We start with a minibinder of 73 residues, posed against a PEP-CTERM sorting domain-containing protein from Phycisphaerales. Everything I say about binding comes out of a structure prediction model; none of it has been tested at the bench.

The target sequence, possibly one domain of the full protein: MNTFQTASCATLALGVSAGTASAQTWPQVDGPMEHVMISFDGTAVTSHADFASPPEMKNYGESYTPPADVLDGKFYSSQFGFLADGFISLDAGTAIWIEMTSATPGLEVYEGGMRMMRDMHTYAPIFGTDGSDTTWKWNGMMHHPWFAATNPGNYSADFNIYIGDEITGAALSGYVPSTVTLEWVTVPAPTSASILGLGGLVGMRRRRH
The starting design: MKELRNYFRDTARMMIEVYRDNPGNKEIERDLADYVKYLKKRGLFDAEMSDLRKMTEEELEEVIERIMEKLSA

Folding the sequences together gives this model.
């Protein structure tokens, strides 16, 4: 489903020059879910991500309802998500933390959740975006972050999934962490997206007419 | 701790409830289908996705409890 850019106008046109007044526009959730499966046996974290090809980060040339406007004019994808693989039992005072230990320059990450609840996500910067901590506490629910980039290209990031202190995130001895590498490719913006005037210009140079 | 067990239950319930509440939404149908594929691969679900829409709330609760029982096995 595309955004409300194809929806009928509402009666409240104040301040909404590009679309219907009072209409909300939330980021697109294209493509299938691709899960990083996370399990824990009491000592070792195990993780894996099976994807046939890197998810596509797409720039729709859209402006979004705050707080999702962090994605305005960017290539982005929410296809990757963290998902518990089976039952996880943690020792008291511990939590599962995820750290992005490296990434292609320009990769940004914003807090998500379940994709279909995108209007309830915080879109807070995570994993080092905008000076945020590179570690992030995973609460065990399915969580699809918003991965984004302003510039076209191929992106990758390495993650370390570990048992840490539930408050500080400091890695705890006696547990074995797991690593996973995720990858993305950008897809050029559709020609019509150029009317939004920002991040689509890079994508437009790559489009054939 | 049962805390993460509860989050697994909450994920399953939310995915199914969003599906039931949004008939005809192709994005939601795709995401539930992906999640059901995961549940079936883990041996946690053995019905059809379309059955979830036809269930009463009591039947849905039974499905969720059965998933949790299988997860605990």

In its modelled pose, the binder lays its N-terminal loop and first two helices across the target, with a touch from helix 4. In the loop, Leu4 rests on the target's Ile88. Along helix 1, Arg5 lies against the target's Phe87, Tyr7 covers Asn139 and Gly140, Thr11 hydrogen-bonds to the backbone of Met142, and Met14 and Met15 sit among target methionines. Helix 2 brings the charges: the binder's Glu27, Asp31 and Arg42 form salt bridges with the target's Arg118, Arg115 and Asp85. Between them, Tyr38 reaches Met37 and Leu83. From helix 4, Leu71 touches Gly86 and Phe87.

Each mutant is built on the best design so far, which I call the parent sequence. A mutant becomes the new parent only if its computed binding goes up.

The first mutant carries two mutations, Thr11→Ser in helix 1 and Arg42→Tyr in helix 2. Computed binding goes down by a large margin, and the parent sequence stays. In the parent, Thr11 touches Met142 of the target and hydrogen-bonds to its backbone, while Arg42 pairs with the target's Asp85. The model finds no placement it trusts for the mutant, so there are no new contacts to read. Tyr has no positive charge to offer Asp85, which may contribute, but the two mutations can't be separated.

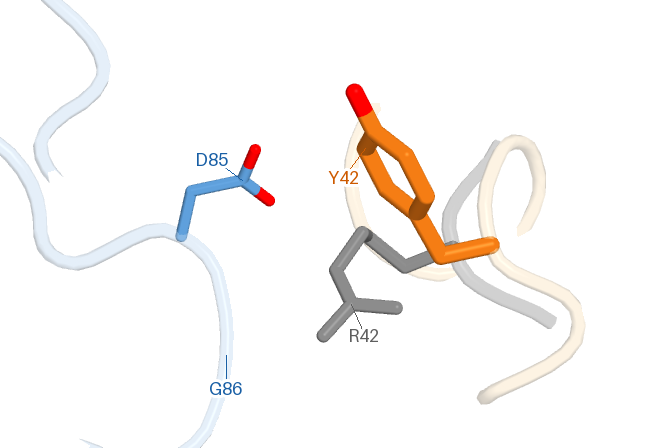
Arg42→Tyr, with the old side chain in gray, the new one in orange and the target's Asp85 and Gly86 in blue; the mutant is laid onto the earlier design's pose. In every panel, a dashed line is a polar contact in that particular model; the text counts only contacts that most of the models share.

Next come Arg5→Val, at the start of helix 1, and Asp34→Asn, in helix 2. By the model, this mutant is far less likely to bind, and the parent sequence is kept. Arg5 had been lying on the target's Phe87. Asp34 had been touching Pro32 and hydrogen-bonding to the backbone of Met33. Again the predicted pose is too uncertain to interpret. Asn is close to Asp in size but lacks its charge; whether that matters here, or whether position 5 is to blame, this pair can't say.

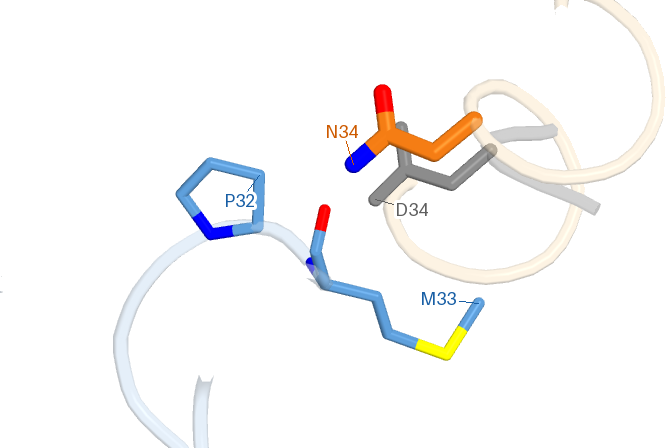
Asp34→Asn in helix 2 of the binder, shown with the target's Pro32 and Met33.

Now a single mutation, Arg5→Leu. Computed binding goes down, though not drastically, so we stay with the parent sequence. Leu5 still lies against the target's Phe87, just as Arg5 did. What changes is elsewhere: Thr11 loses its hydrogen bond to the backbone of Met142, while Arg42 gains some contact with Asp85. The lost hydrogen bond may be part of the cost, since the local contact at position 5 survives.

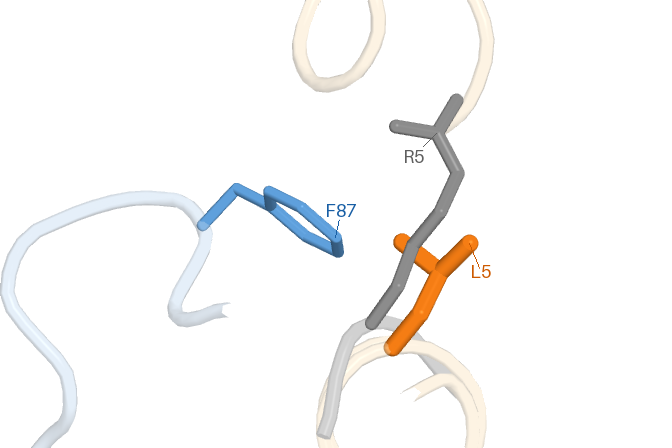
Arg5→Leu at the start of helix 1, beside the target's Phe87.

The next mutant combines Glu3→Asn, in the N-terminal loop, with Phe8→Gln, in helix 1. Computed binding goes up, and both mutations carry forward into the new parent sequence. Glu3 had no lasting partner on the target; Asn3 now meets Phe87 and Ser89. Phe8 made only glancing contact with Ala84 and Gly86, whereas Gln8 rests on Ala84 and hydrogen-bonds to the backbone of Gly86. The loop gains too: Met1 reaches Ser89, and Lys2 touches Leu90 and shares a backbone-to-backbone hydrogen bond with it. A polar Gln can make a hydrogen bond that Phe can't, which probably helps, but the gain belongs to the pair.

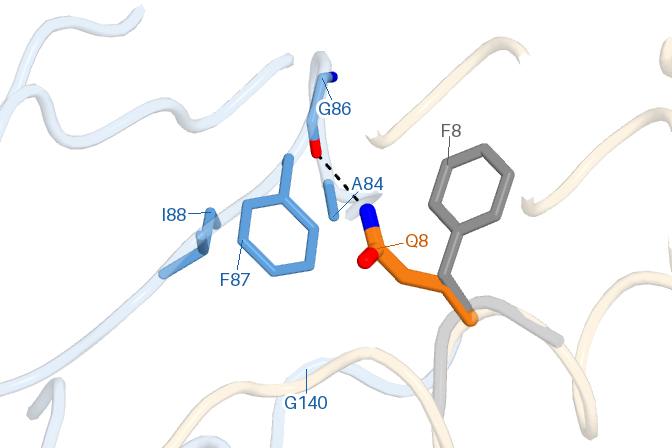
Phe8→Gln in helix 1, with the target's Ala84, Gly86, Phe87, Ile88 and Gly140.

Back to helix 2, for Arg42→Phe alone. By the model, the mutant is much less likely to bind, and the parent sequence holds. Arg42 forms a salt bridge with the target's Asp85; Phe42 finds no lasting contact at all. Met1, far away in the loop, also lets go of Ser89. The likely reason is charge: an uncharged ring can't replace Arg opposite an Asp.

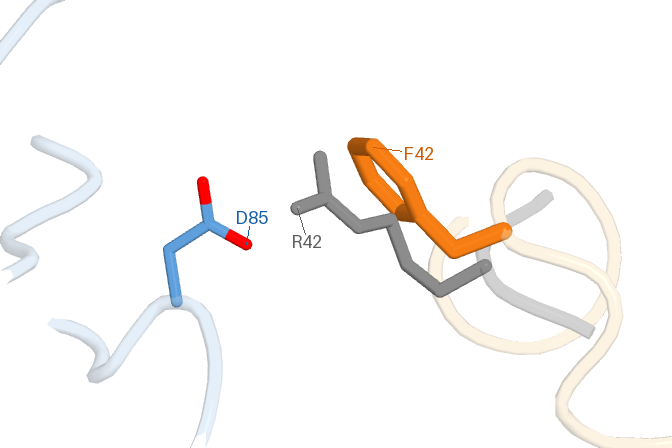
Arg42→Phe in helix 2, facing the target's Asp85.

Asp34→Leu is the next single mutation. Computed binding drops a long way, and the parent sequence is unchanged. In the parent, the Asp34 side chain hydrogen-bonds to the backbone of the target's Met33. Leu can't form that bond, but the mutant has no pose we can rely on, so the contacts don't tell us why the fall is so steep.

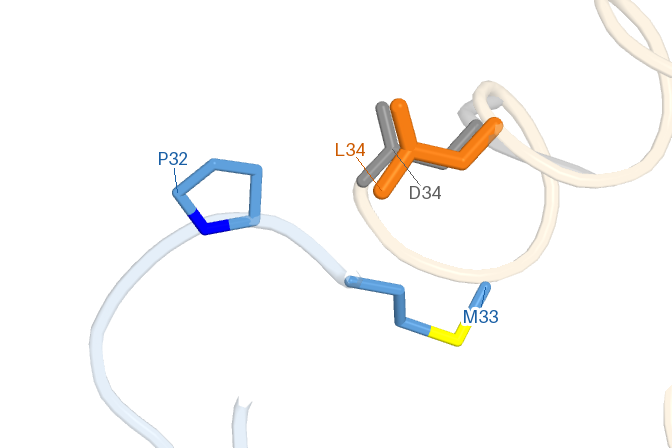
Asp34→Leu, laid onto the earlier design's pose, with the target's Pro32 and Met33.

Position 42 again, this time Arg42→Leu. The mutant is less likely to bind, by the model, with a smaller drop than Phe gave, and it isn't carried forward. The salt bridge to the target's Asp85 is gone, and Leu42 only grazes that residue. This fits the same inference: an acidic partner favors a positive charge here.

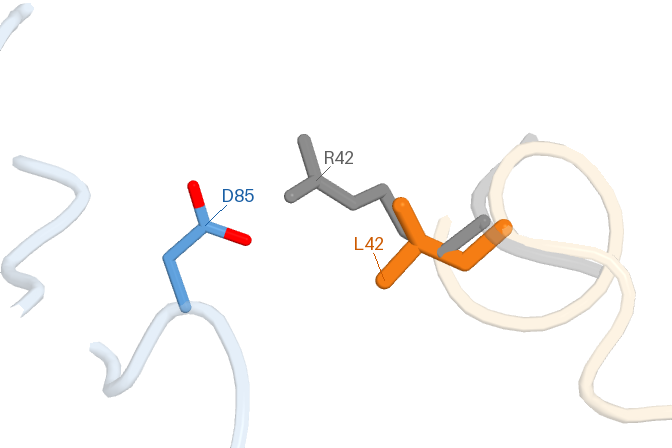
Arg42→Leu in helix 2, with the target's Asp85.

Two mutations share helix 2 in the next mutant, Ile28→Tyr and Asp31→Asn. Computed binding goes down sharply, and we return to the parent sequence. Ile28 sits on the target's Met116. Asp31 touches Met33 and Met116 and pairs with the positive charge of Arg115. No dependable pose comes back for the mutant. Asn can't form that salt bridge, and Tyr is bulkier than Ile; either could hurt, and the pair doesn't tell us which.

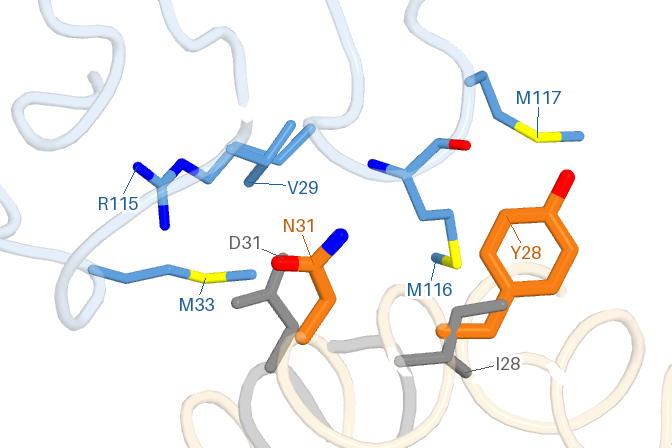
Ile28→Tyr and Asp31→Asn in helix 2, with the target's Val29, Met33, Arg115, Met116 and Met117.

Next, Leu4→Met in the loop joins Asp34→Val in helix 2. Computed binding goes up, and both mutations enter the parent sequence. Met4 keeps Ile88 and Leu90 and adds Ile96, Asn139 and Gly140, though the backbone hydrogen bond with Ile88 isn't seen in this model. Val34 gives up the hydrogen bond to Met33 but rests against that residue instead. Around them, Arg30 reaches Pro32, Asp31 hydrogen-bonds to the backbone of Met33, and Tyr38 does so to that of Gly86, while Glu27 loses its salt bridge with Arg118. Met's long, flexible side chain may explain its wider reach; how much each mutation adds remains open.

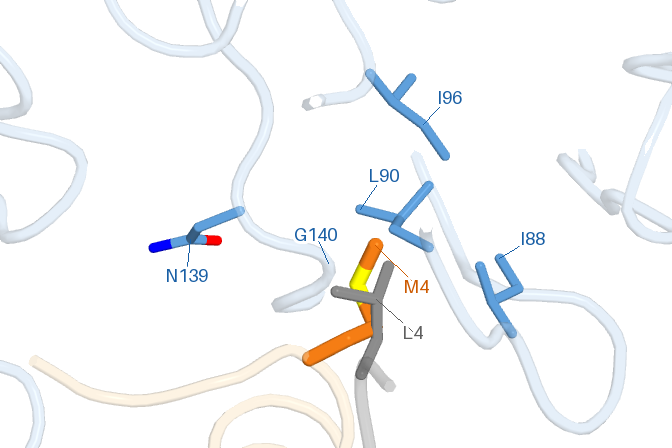
Leu4→Met in the N-terminal loop, with the target's Ile88, Leu90, Ile96, Asn139 and Gly140.

Arg5→Leu returns, now on this newer parent sequence. Computed binding goes up this time, and Leu5 is carried forward. Arg5 had only a weak brush with the target's Phe87 in this parent; Leu5 settles against it. Met15 also picks up Met33, and Ser72 picks up Phe87, while Met4 loses Leu90 and Leu71 loses Phe87. A nonpolar side chain suits an aromatic neighbor, but the same mutation lowered computed binding earlier, so its value seems to depend on the surrounding sequence. Here, the Thr11 hydrogen bond isn't lost.

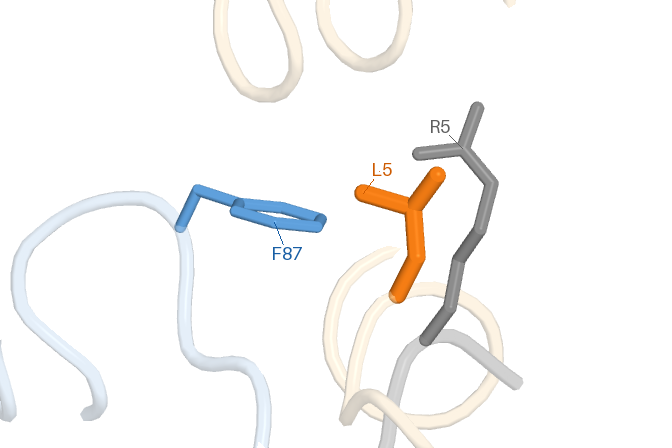
Arg5→Leu on the newer parent sequence, beside the target's Phe87.

In helix 1, Asp10→Lys reverses a charge. Computed binding stays about level, and the parent sequence keeps its Asp. Both side chains rest against the target's Met141. With no charged partner listed for either, the sign of the charge may matter little here.

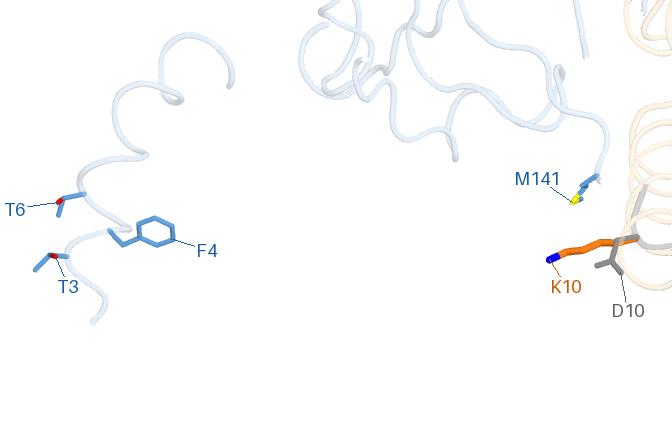
Asp10→Lys in helix 1, with the target's Thr3, Phe4, Thr6 and Met141.

Two tyrosines come in together: Asn3→Tyr in the loop and Glu27→Tyr in helix 2. The model makes this mutant far less likely to bind, and neither mutation is kept. Asn3 had been touching the target's Phe87 and Ser89, and Glu27 had been lying on Val29 and Met116. The mutant's placement can't be trusted. Tyr is much larger than Asn, so crowding is possible, but nothing here proves it or singles out one position.

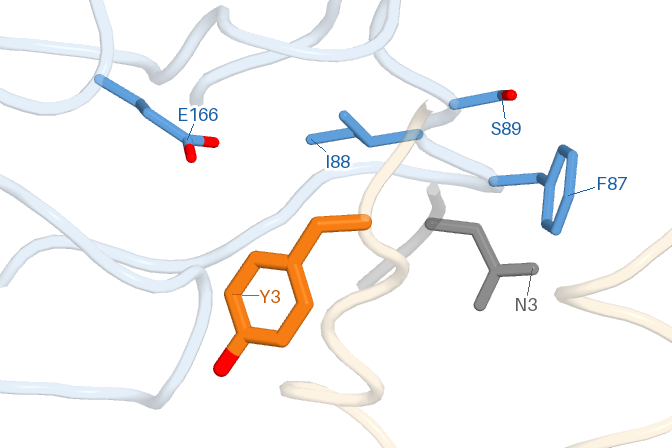
Asn3→Tyr, laid onto the earlier design's pose, with the target's Phe87, Ile88, Ser89 and Glu166.

Arg30→Leu and Tyr35→Phe, both in helix 2, make up the next mutant. Computed binding falls heavily, and the parent sequence remains. Arg30 hydrogen-bonds to the backbone of the target's Val29 and Gly31 and touches Gly31 and Pro32, even though it sits near the like charge of Arg115. Tyr35 rests on Met142. The mutant yields no reliable pose. Leu can't replace Arg30's hydrogen bonds, a plausible loss, but Phe35 may share the blame.

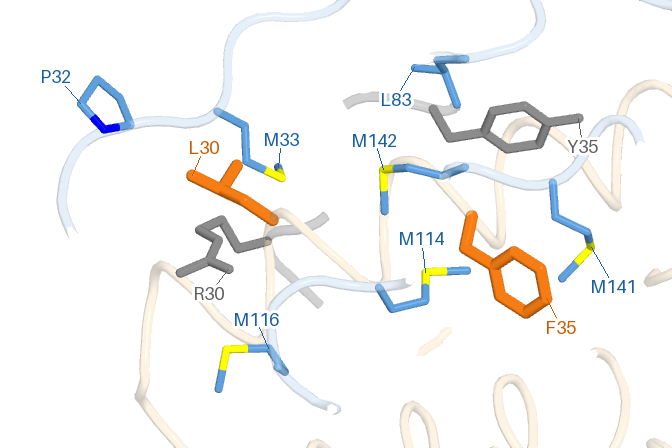
Arg30→Leu and Tyr35→Phe in helix 2, with the target's Pro32, Met33, Leu83, Met114, Met116, Met141 and Met142.

Then Val18→Pro in helix 1 goes with Ile28→Leu in helix 2. Computed binding is essentially unmoved, so the parent sequence stays as it is. Val18 had only slight contact with the target's Met116 and Met117, and Pro18 has none that lasts. Leu28 covers Met116 as Ile28 did, and Glu27 regains its salt bridge with Arg118. Ile and Leu are alike in size and polarity, which fits the flat result.

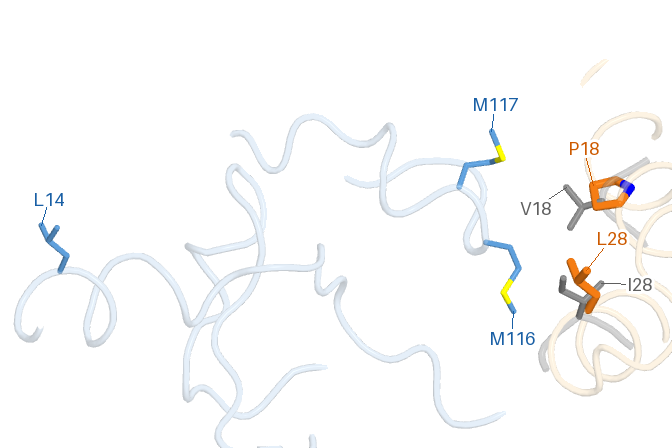
Val18→Pro and Ile28→Leu, with the target's Leu14, Met116 and Met117.

The next pair is Thr11→Phe in helix 1 and Tyr38→Arg in helix 2. Computed binding goes down by a wide margin, and both are dropped. Thr11 touches Met142 and hydrogen-bonds to its backbone. Tyr38 covers the target's Met37, Leu83 and Asp85, with hydrogen bonds to the backbone of Ala84 and Gly86. The model commits to no new pose. Phe11 can't supply the lost hydrogen bond, and Arg38 lacks an aromatic ring; the contributions stay tangled.

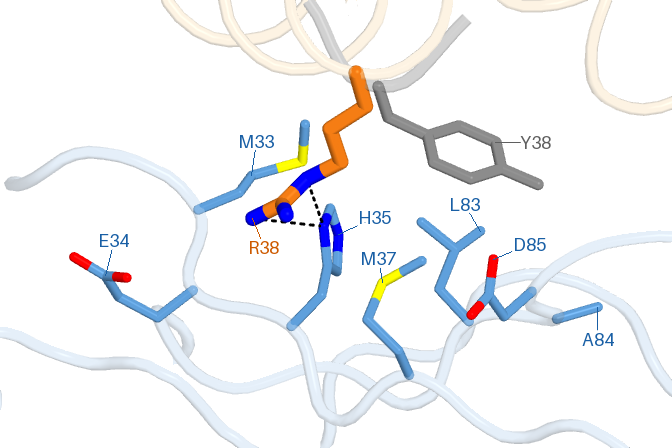
Tyr38→Arg in helix 2, with the target's Met33, Glu34, His35, Met37, Leu83, Ala84 and Asp85.

Tyr35→Ser stands alone. This mutant is much less likely to bind, by the model, and the parent sequence keeps Tyr35. That Tyr lies on the target's Met142. Ser is far smaller, so it probably leaves that methionine poorly covered, though without a trustworthy pose we can't check.

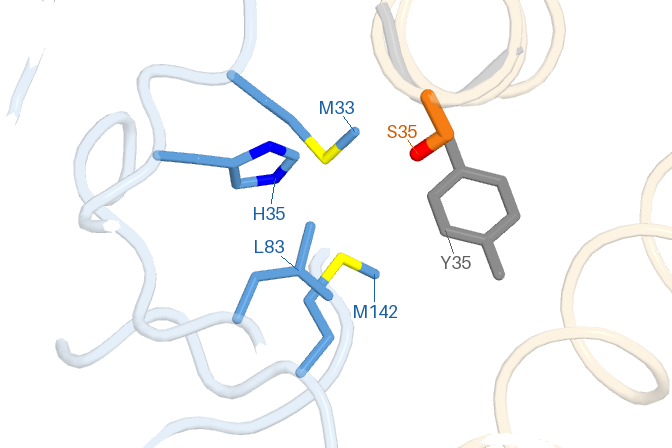
Tyr35→Ser in helix 2, with the target's Met33, His35, Leu83 and Met142.

Asp31→Glu in helix 2 is paired with Leu71→Arg in helix 4. Computed binding takes a large drop, and the parent sequence survives intact. Asp31 bonds to the backbone of Met33, touches Met33 and Met116, and pairs with Arg115; Leu71 rests on Gly86. The mutant's pose is unresolved. Glu keeps the negative charge but is longer, while Arg puts a charge where a nonpolar side chain had been. Either change could be responsible.

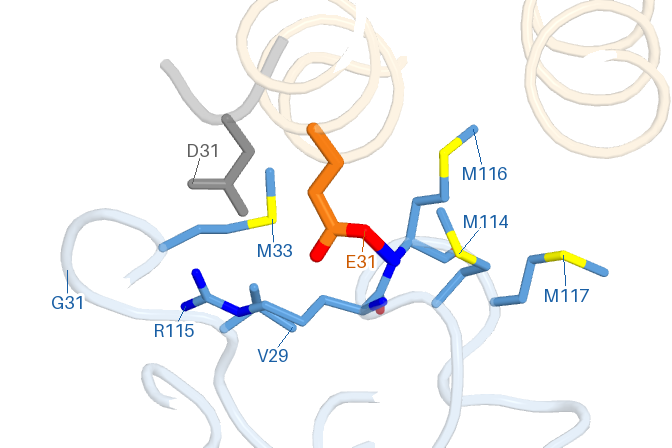
Asp31→Glu in helix 2, with the target's Val29, Gly31, Met33, Met114, Arg115, Met116 and Met117.

In the loop, Lys2→Arg swaps one positive side chain for another. Computed binding hardly shifts, and Lys2 is retained. Both residues share backbone hydrogen bonds with the target's Ser89 and Leu90, touch Leu90, and use their side chains to bond to the backbone of Thr94. Only Lys2 shows a salt bridge with Glu166. The shared contacts may be enough to hold the prediction steady.

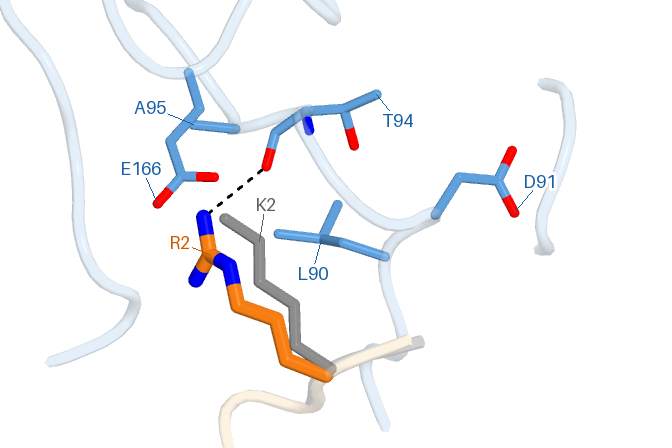
Lys2→Arg in the N-terminal loop, with the target's Leu90, Asp91, Thr94, Ala95 and Glu166.

That closes the series, and the best design is the parent sequence we now hold, with Asn3, Met4, Leu5, Gln8 and Val34. By the model, it is far more likely to bind than the starting design.

The final design: MKNMLNYQRDTARMMIEVYRDNPGNKEIERDLAVYVKYLKKRGLFDAEMSDLRKMTEEELEEVIERIMEKLSA

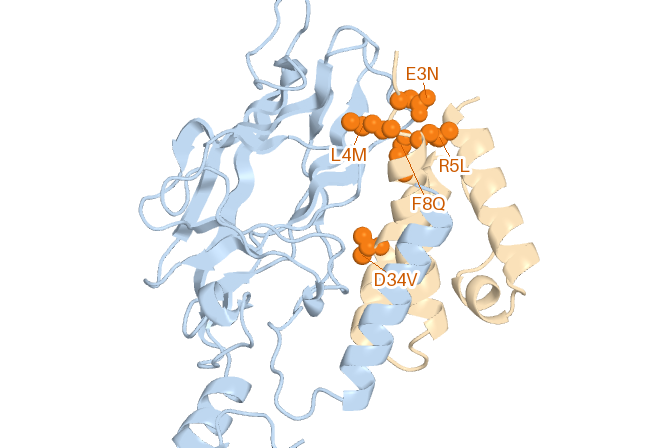
The whole final complex, with the target in pale blue, the binder in pale orange, and the side chains that differ from the start as orange spheres.

So what does this target want from a binder, according to the predictions? Opposite Asp85, they favor a positive side chain: Arg42 outdoes both Phe and Leu as single mutations. Over Met142, they favor Tyr35 over Ser; Phe was tried only in a pair. Near Met33, Val34 does well alongside Met4, while Leu34 alone does badly, so being nonpolar isn't enough.

Along the target's 86 to 90 stretch, the predictions favor a close-fitting loop and helix start. Asn3 and Gln8 arrive together with a gain, as Met4 does with Val34. Leu5 against Phe87 helps only in the later background, so it's worth retesting such a mutation when its surroundings change.

Thr11, Arg30, Asp31 and Tyr38 combine hydrogen bonds with close contact, and every mutant that alters them falls far. They look worth keeping, but each was changed only in company, so none is proven essential. Position 10 tolerates Asp or Lys, position 2 tolerates Lys or Arg, and Pro18 with Leu28 costs little as a pair. What the predictions advise against is removing Arg42's charge, shrinking Tyr35, or putting Leu at position 34.